Student: The target is an archaeal phosphoribosyl-ATP pyrophosphatase, an enzyme of histidine biosynthesis.

Its sequence is: MAESVILEEVFRVLEDRRIHPREGSYVSGLMAKGLRGILEKVSEEAGELVEAAEFKGEGEVVHEAADLIFHVMVLLAYKQIPLEKVFRELKERRKPR

The starting minibinder is: QPSPREVLAEDLARGDVSVKPALREAVERGFITAEEADELIAAFRRSPDEETVQRAVDLIRRR

Predicted starting complex, target first:
């Protein structure tokens, strides 16, 4: 139940770093690189998750999954797509049984 | 008016970015070496605790 709350809390910080850019901030700096820079980070983290899943342990998979989720949220915040739309999409896919 | 180095360290300390991306960004900005970053990333993966996060914060702040 509280798990979506942590993602929403993180997402609000990402939006703040877009709206109020802060020199030195990781997120503001990544957004300043533009869409291409963000996409490169998403691709990098996706590749690292794949490698961890094939060759490493549970702890590494968790770290890489969290990093990938984080950067997907940076992409959403950058494009001004509400995180709730992703949650709604996933919820709507579920079928009652 | 904190420096960019201090802002990045504060981001990590608050949990507004995690250890790996923060340390890699610090390397890209020239605050630390790639070897230093790799060592702390590996340490965090072995011991994902506040003490290891603080070590990474301190590394970024080092002058």
């Amino acid at each position: 139940m509280a798990e979506s709350v942590i993602l929403e809390e993180v997402f609000r910080v990402l939006e703040d770093r877009r709206i109020h850019p802060r020199e030195g901030s990781y997120v503001s700096g990544l957004m300043a690189k533009g869409l291409r820079g963000i996409l490169e980070k998403v691709s990098e983290e996706a590749g690292e998750l794949v490698e961890a899943a094939e060759f490493k342990g549970e702890g590494e998979v968790v770290h890489e999954a969290a990093d990938l989720i984080f950067h997907v949220m940076v992409l959403l915040a950058y494009k001004q797509i509400p995180l709730e739309k992703v949650f709604r999409e996933l919820k709507e896919r579920r079928k009652p049984r | 008016q904190p420096s960019p180095r201090e802002v990045l360290a504060e981001d990590l300390a608050r949990g507004d970015v995690s250890v790996k991306p923060a340390l890699r960004e610090a390397v890209e900005r020239g605050f630390i070496t790639a070897e230093e970053a790799d060592e702390l990333i590996a340490a965090f993966r072995r011991s994902p605790d506040e003490e290891t996060v603080q070590r990474a914060v301190d590394l970024i702040r080092r002058r």

What is the site like?

Tutor: The target offers acidic helices bearing Glu45, Glu48, Glu64 and Asp67, beside Tyr26 and a loop from Arg22 to Ser25. Every structure and binding outcome here comes from computation, not measurement. Each mutant is built on and compared with the baseline, the best design so far.

Student: Is it true that Lys20Glu would leave binding unaffected?

Tutor: No, predicted binding drops sharply. The binder's Lys20 forms salt bridges with target Glu45, Glu48, Glu64 and Asp67. The mutant has no reliable pose, but these acids probably repel a glutamate.

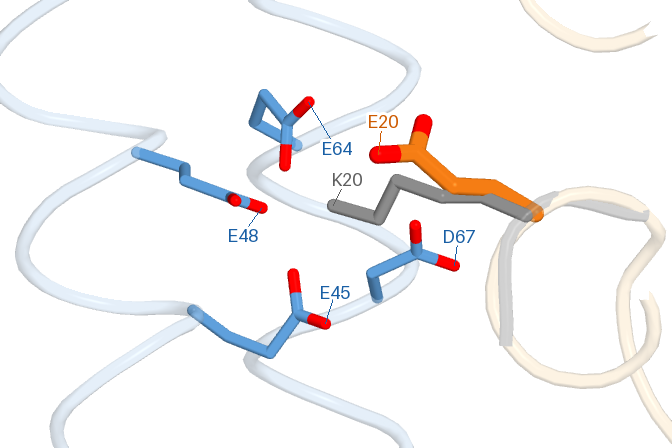
Lys20Glu overlaid on the baseline pose, with the old side chain gray, the new one orange, and target Glu45, Glu48, Glu64 and Asp67 blue. In every panel, a dashed line is a polar contact in that particular model; a bond that most other predictions lack is treated as absent in the text.

Student: Claim: Lys20Tyr with Arg24Met beats the baseline. Agree or disagree?

Tutor: Disagree; it is predicted to bind worse. Neutral side chains cannot replace the salt bridges of Lys20, or those from Arg24 to target Glu44 and Glu48. That may explain the loss, though the new contacts are uncertain.

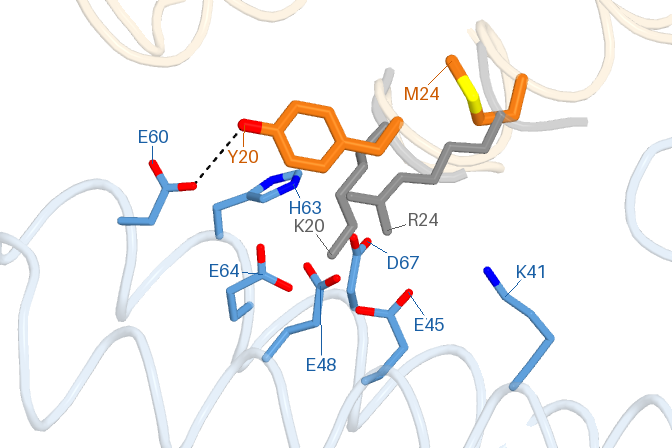
Lys20Tyr and Arg24Met near target Glu45, Glu48, Glu64 and Asp67.

Student: What's the verdict on Pro4Asp with Ser18Phe?

Tutor: Neutral. Computed binding is about unchanged, so the baseline stays. Pro4 rests against target Glu23, whereas Asp4 brings a like charge near it and touches Gly24. Phe18 trades serine's hydrogen bond to target Asp67 for packing against Ala66, Asp67 and Phe70. Gains and losses may cancel.

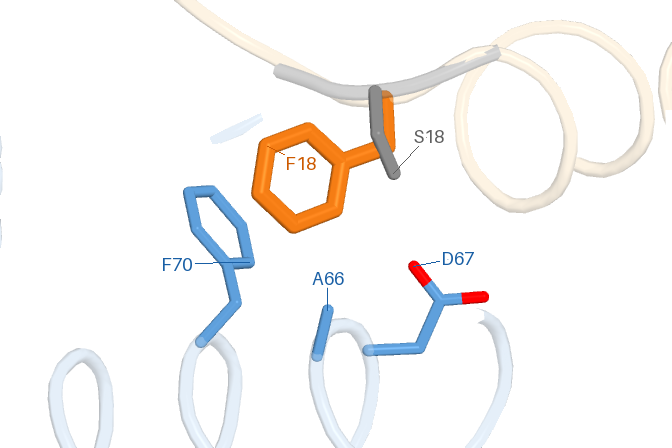
Ser18Phe beside target Ala66, Asp67 and Phe70.

Student: Would Pro2Leu, Asp11Asn and Arg14His together leave binding unaffected?

Tutor: No, modelled binding falls steeply. In the baseline, Pro2 grazes target Arg22, Asp11 hydrogen-bonds to the target's Tyr26 backbone, and Arg14 lies near target Arg17 and Arg22. The mutant cannot be placed with confidence, so the cause is unclear.

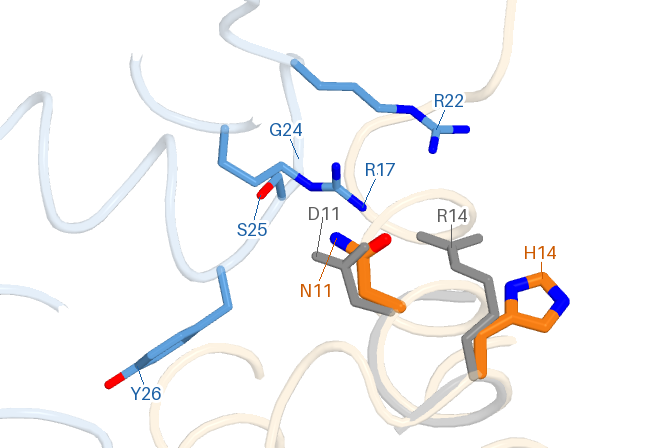
Asp11Asn and Arg14His overlaid on the baseline pose, near target Arg17, Arg22 and Tyr26.

Student: Claim: combining Arg14Lys, Glu25Gln and Glu28Met improves binding. Agree?

Tutor: Disagree; expected binding is weaker. Position 14 stays positive, but the binder's second helix loses the glutamates that pair with target Lys33. That could matter, though there is no dependable pose to show it.

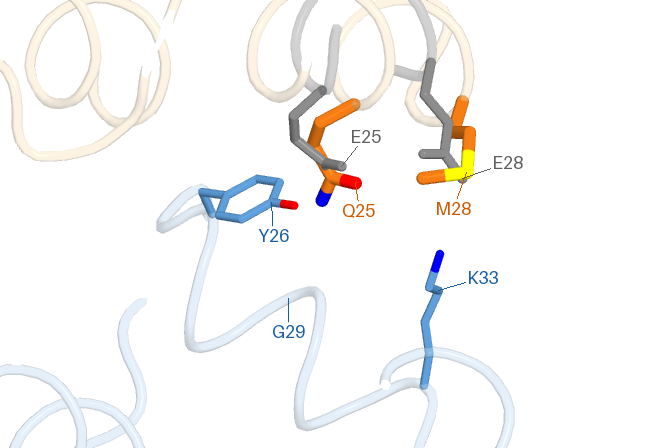
Glu25Gln and Glu28Met near target Tyr26 and Lys33.

Student: What's the verdict on Pro4Leu, Asp11Arg and Pro21Tyr?

Tutor: Unfavourable, with much weaker predicted binding and an uncertain pose. Pro21 sits against target Tyr26, Asp67 and His71, where tyrosine may be too bulky, and Arg11 might be repelled by target Arg17. No single mutation can be blamed.

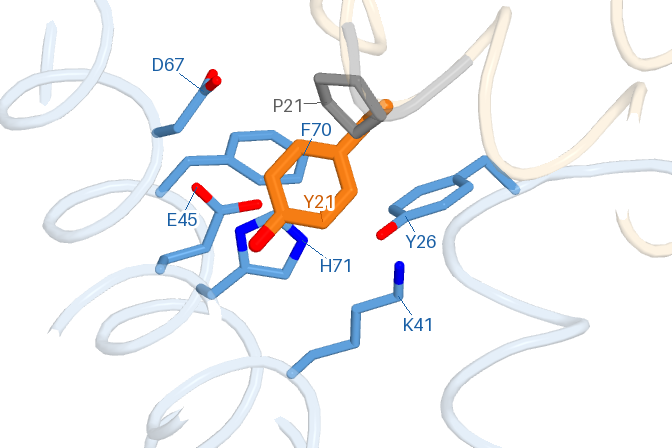
Pro21Tyr overlaid on the baseline pose, near target Tyr26, Asp67 and His71.

Student: Is it true that Asp11Glu would make no difference?

Tutor: No, predicted binding rises greatly, and this becomes the baseline. In the first helix, Glu11 keeps the hydrogen bond to the target's Tyr26 backbone, adds a salt bridge to Arg17, and both packs against and hydrogen-bonds to Ser25. The extra methylene probably supplies the reach. The binder's Arg29 does lose its hydrogen bond to the target's Gly24 backbone.

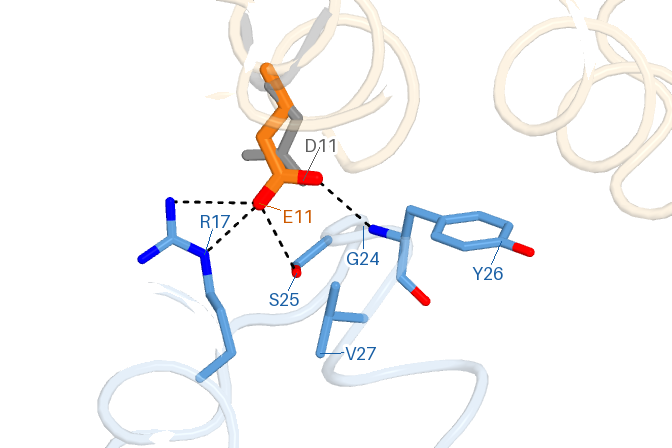
Asp11Glu with target Arg17, Ser25 and Tyr26.

Student: Claim: Glu10Asp with Val17Ile binds better than this new baseline. Agree?

Tutor: Disagree; computed binding is far worse. Glu10 only brushes target Arg22, while Val17, in the binder's loop, leans on target Tyr26. Both mutations are conservative, and without a trustworthy pose the loss is unexplained.

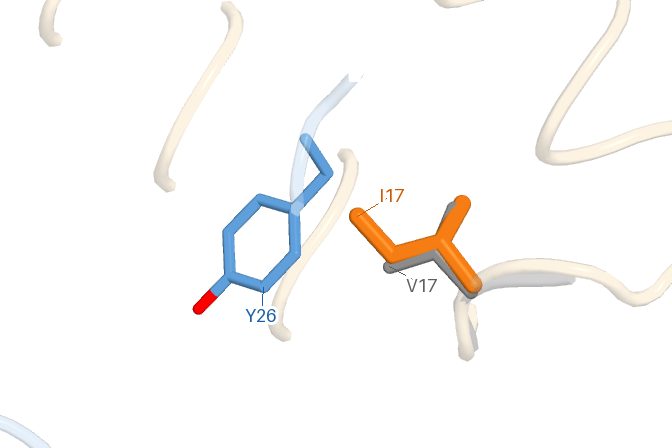
Val17Ile overlaid on the baseline pose, beside target Tyr26.

Student: And the verdict on Arg45Asn?

Tutor: Unfavourable: modelled binding is much weaker. Arg45, in the third helix, pairs with target Glu64 despite lying near Lys56. The new contacts are unresolved, but a short, neutral asparagine cannot make that salt bridge, which probably explains the drop.

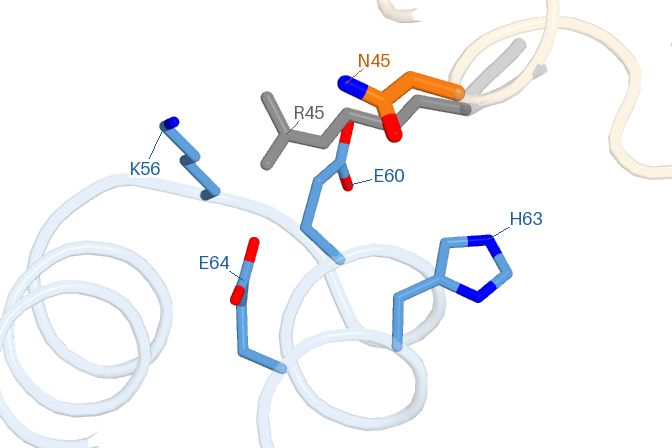
Arg45Asn overlaid on the baseline pose, near target Lys56, Glu60, His63 and Glu64.

Student: Would Pro21Ile with Ala22Ile leave binding as it is?

Tutor: No, predicted binding rises, and both join the baseline. Ile21 touches target Tyr26, Asp67 and His71, as proline does, and position 22 now just reaches Tyr26. Elsewhere, Val17 meets target Phe70, Arg45 meets target His63, and Arg29 regains its hydrogen bond. Better packing seems to outweigh losing the salt bridges from Glu25 and Glu28 to target Lys33, so those look dispensable here.

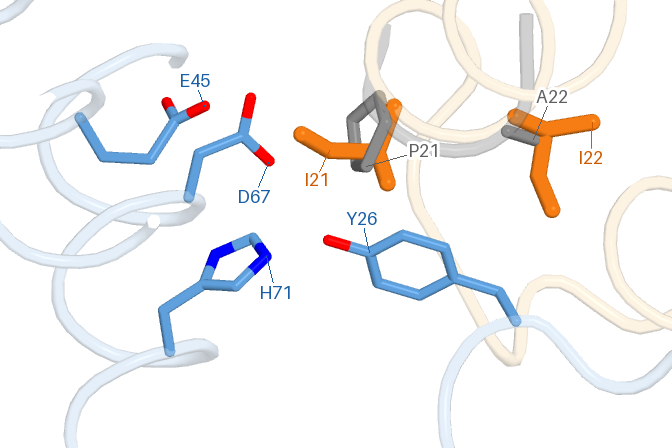
Pro21Ile and Ala22Ile near target Tyr26, Asp67 and His71.

Student: Claim: Pro2Trp, Pro4Asn and Ser18Thr make a better binder. Agree or disagree?

Tutor: Disagree; it is expected to bind far worse. Trp2 loses proline's faint contact with target Arg22, position 4 shifts from target Glu23 to Gly24, and Thr18 keeps the hydrogen bond to target Asp67. These modest changes don't explain so large a drop.

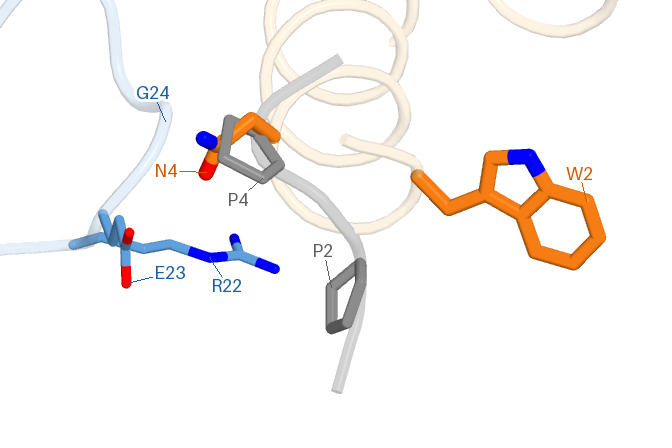
Pro4Asn and Pro2Trp near target Arg22, Glu23 and Gly24.

Student: What's the verdict on Arg14Ala, Asp16Val and Phe44Tyr?

Tutor: Favourable: computed binding improves, and all three are carried forward. Ala14 removes a positive charge near target Arg17 and Arg22. Val16 exchanges aspartate's salt bridge with target Arg17 for hydrophobic contact with Val13. Tyr44 settles against target His63, which phenylalanine only skims, and Lys20 gains packing against target Glu64. The credit can't be divided among the mutations.

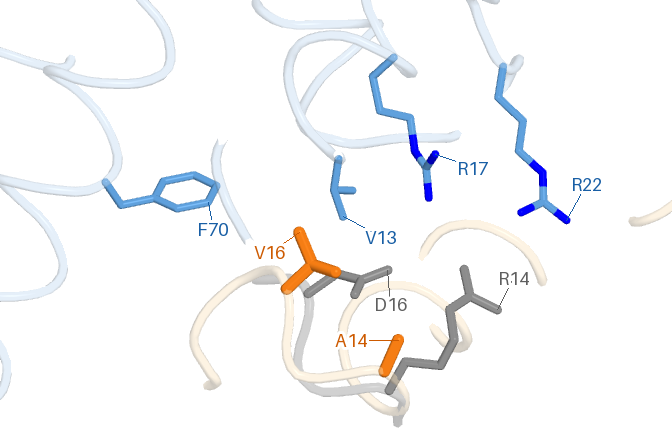
Asp16Val and Arg14Ala near target Val13, Arg17 and Arg22.

Student: On this baseline, would Lys20Glu leave binding unaffected?

Tutor: No, predicted binding again drops sharply. Lysine's salt bridges vanish, and Glu20 faces the like charge of target Glu64. The binder's Arg24, Tyr44 and Arg45 also lose interactions with target Glu48, His63 and Glu64, respectively, suggesting that Lys20 anchors this whole region.

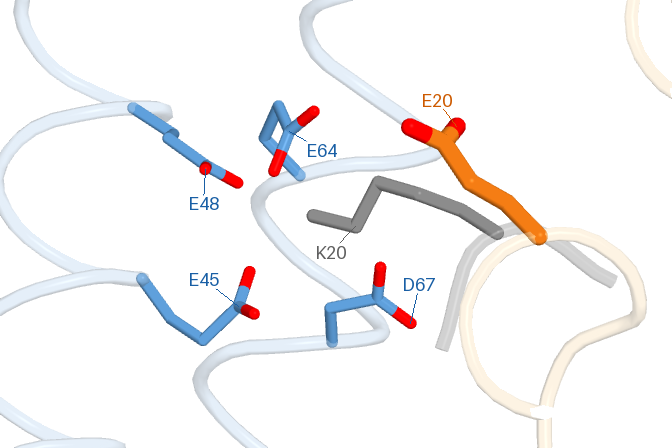
Lys20Glu with target Glu45, Glu48, Glu64 and Asp67.

Student: Claim: Ile21Val beats the baseline. Agree?

Tutor: Disagree; modelled binding is about equal, so Ile21 stays. Valine still meets target Tyr26 and His71 but no longer Asp67, a contact that apparently adds little.

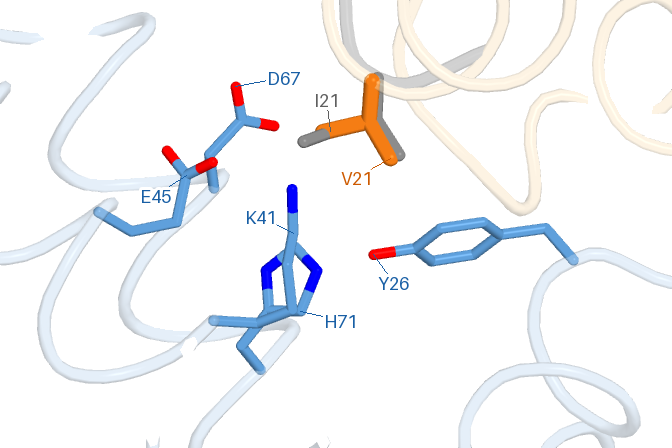
Ile21Val near target Tyr26, Asp67 and His71.

Student: What's the verdict on Pro2Glu?

Tutor: Neutral. Predicted binding is essentially unchanged, and Pro2 stays. A glancing contact with target Arg22 becomes a salt bridge, while Lys20 loses its packing against target Glu64. An ion pair so near the chain's end may be worth little.

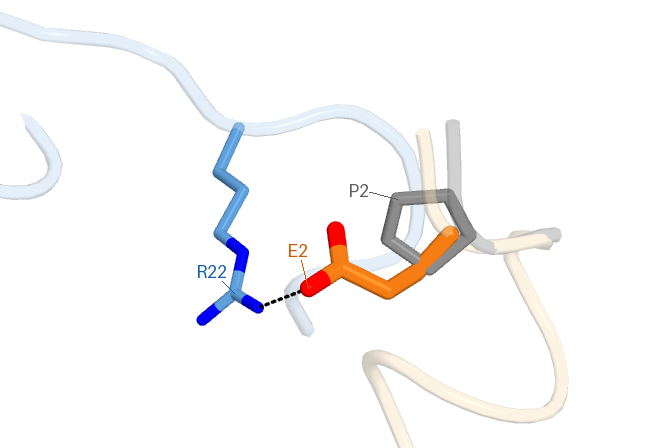
Pro2Glu beside target Arg22.

Student: Is it true that Pro4Tyr would leave binding unaffected?

Tutor: No, computed binding drops. Tyr4 keeps the contact with target Glu23, adds a hydrogen bond to it and touches Gly24, while the binder's Glu11 and Val16 also gain packing. These contacts don't explain the loss; perhaps proline better suits the start of the helix.

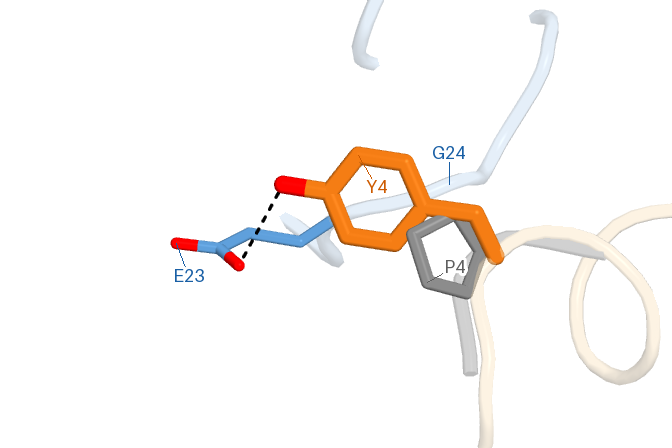
Pro4Tyr with target Glu23 and Gly24.

Student: Claim: Val16Trp makes a better binder. Agree or disagree?

Tutor: Disagree; it is predicted to bind far worse. Trp16 reaches target Val10 as well as Val13, but Lys20 no longer packs against target Glu64. The large ring may push the binder out of position.

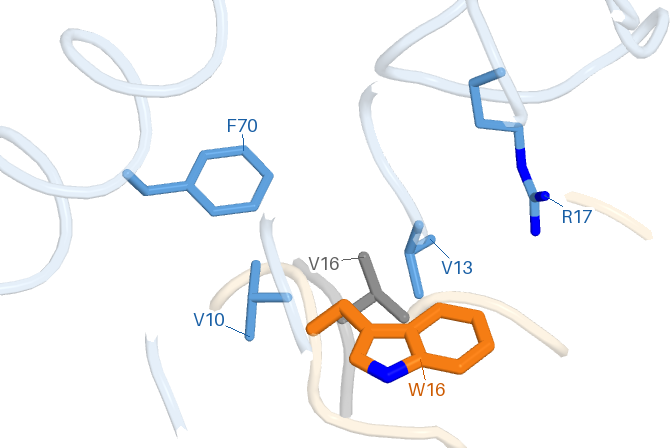
Val16Trp near target Val10, Val13, Arg17 and Phe70.

Student: Which design is best overall?

Tutor: The one carrying Asp11Glu, Arg14Ala, Asp16Val, Pro21Ile, Ala22Ile and Phe44Tyr. Its interface is confidently modelled, and its predicted binding is far better than the starting design's.

Its sequence is: QPSPREVLAEELAAGVVSVKIILREAVERGFITAEEADELIAAYRRSPDEETVQRAVDLIRRR

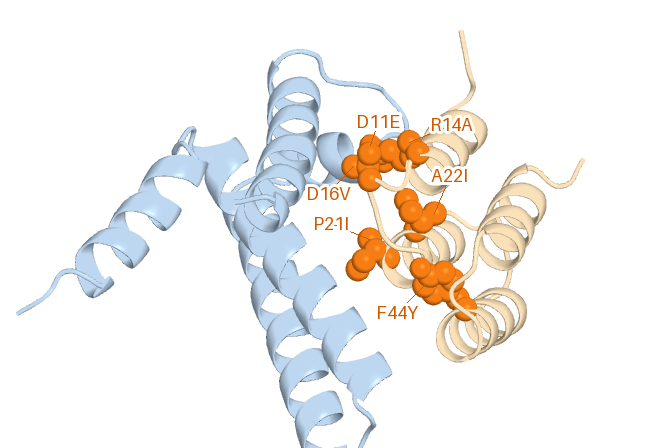
The final complex, with the target pale blue, the binder pale orange and the mutated side chains as orange spheres.

Student: So what does this target want from a binder?

Tutor: The predictions favour positive side chains facing its acidic helices, especially the binder's Lys20 and Arg45, with Arg24 alongside. They also favour glutamate at position 11, long enough to reach target Arg17 and Ser25 while holding the Tyr26 backbone.

For packing, the preferred binder has valine at 16 and 17, isoleucine or valine at 21, and tyrosine at 44, with an uncharged residue at 14, though several of these are supported only in combination. The predictions argue against an acid at 20, asparagine at 45, tryptophan at 16 and tyrosine at 4, even though those two rings add contacts.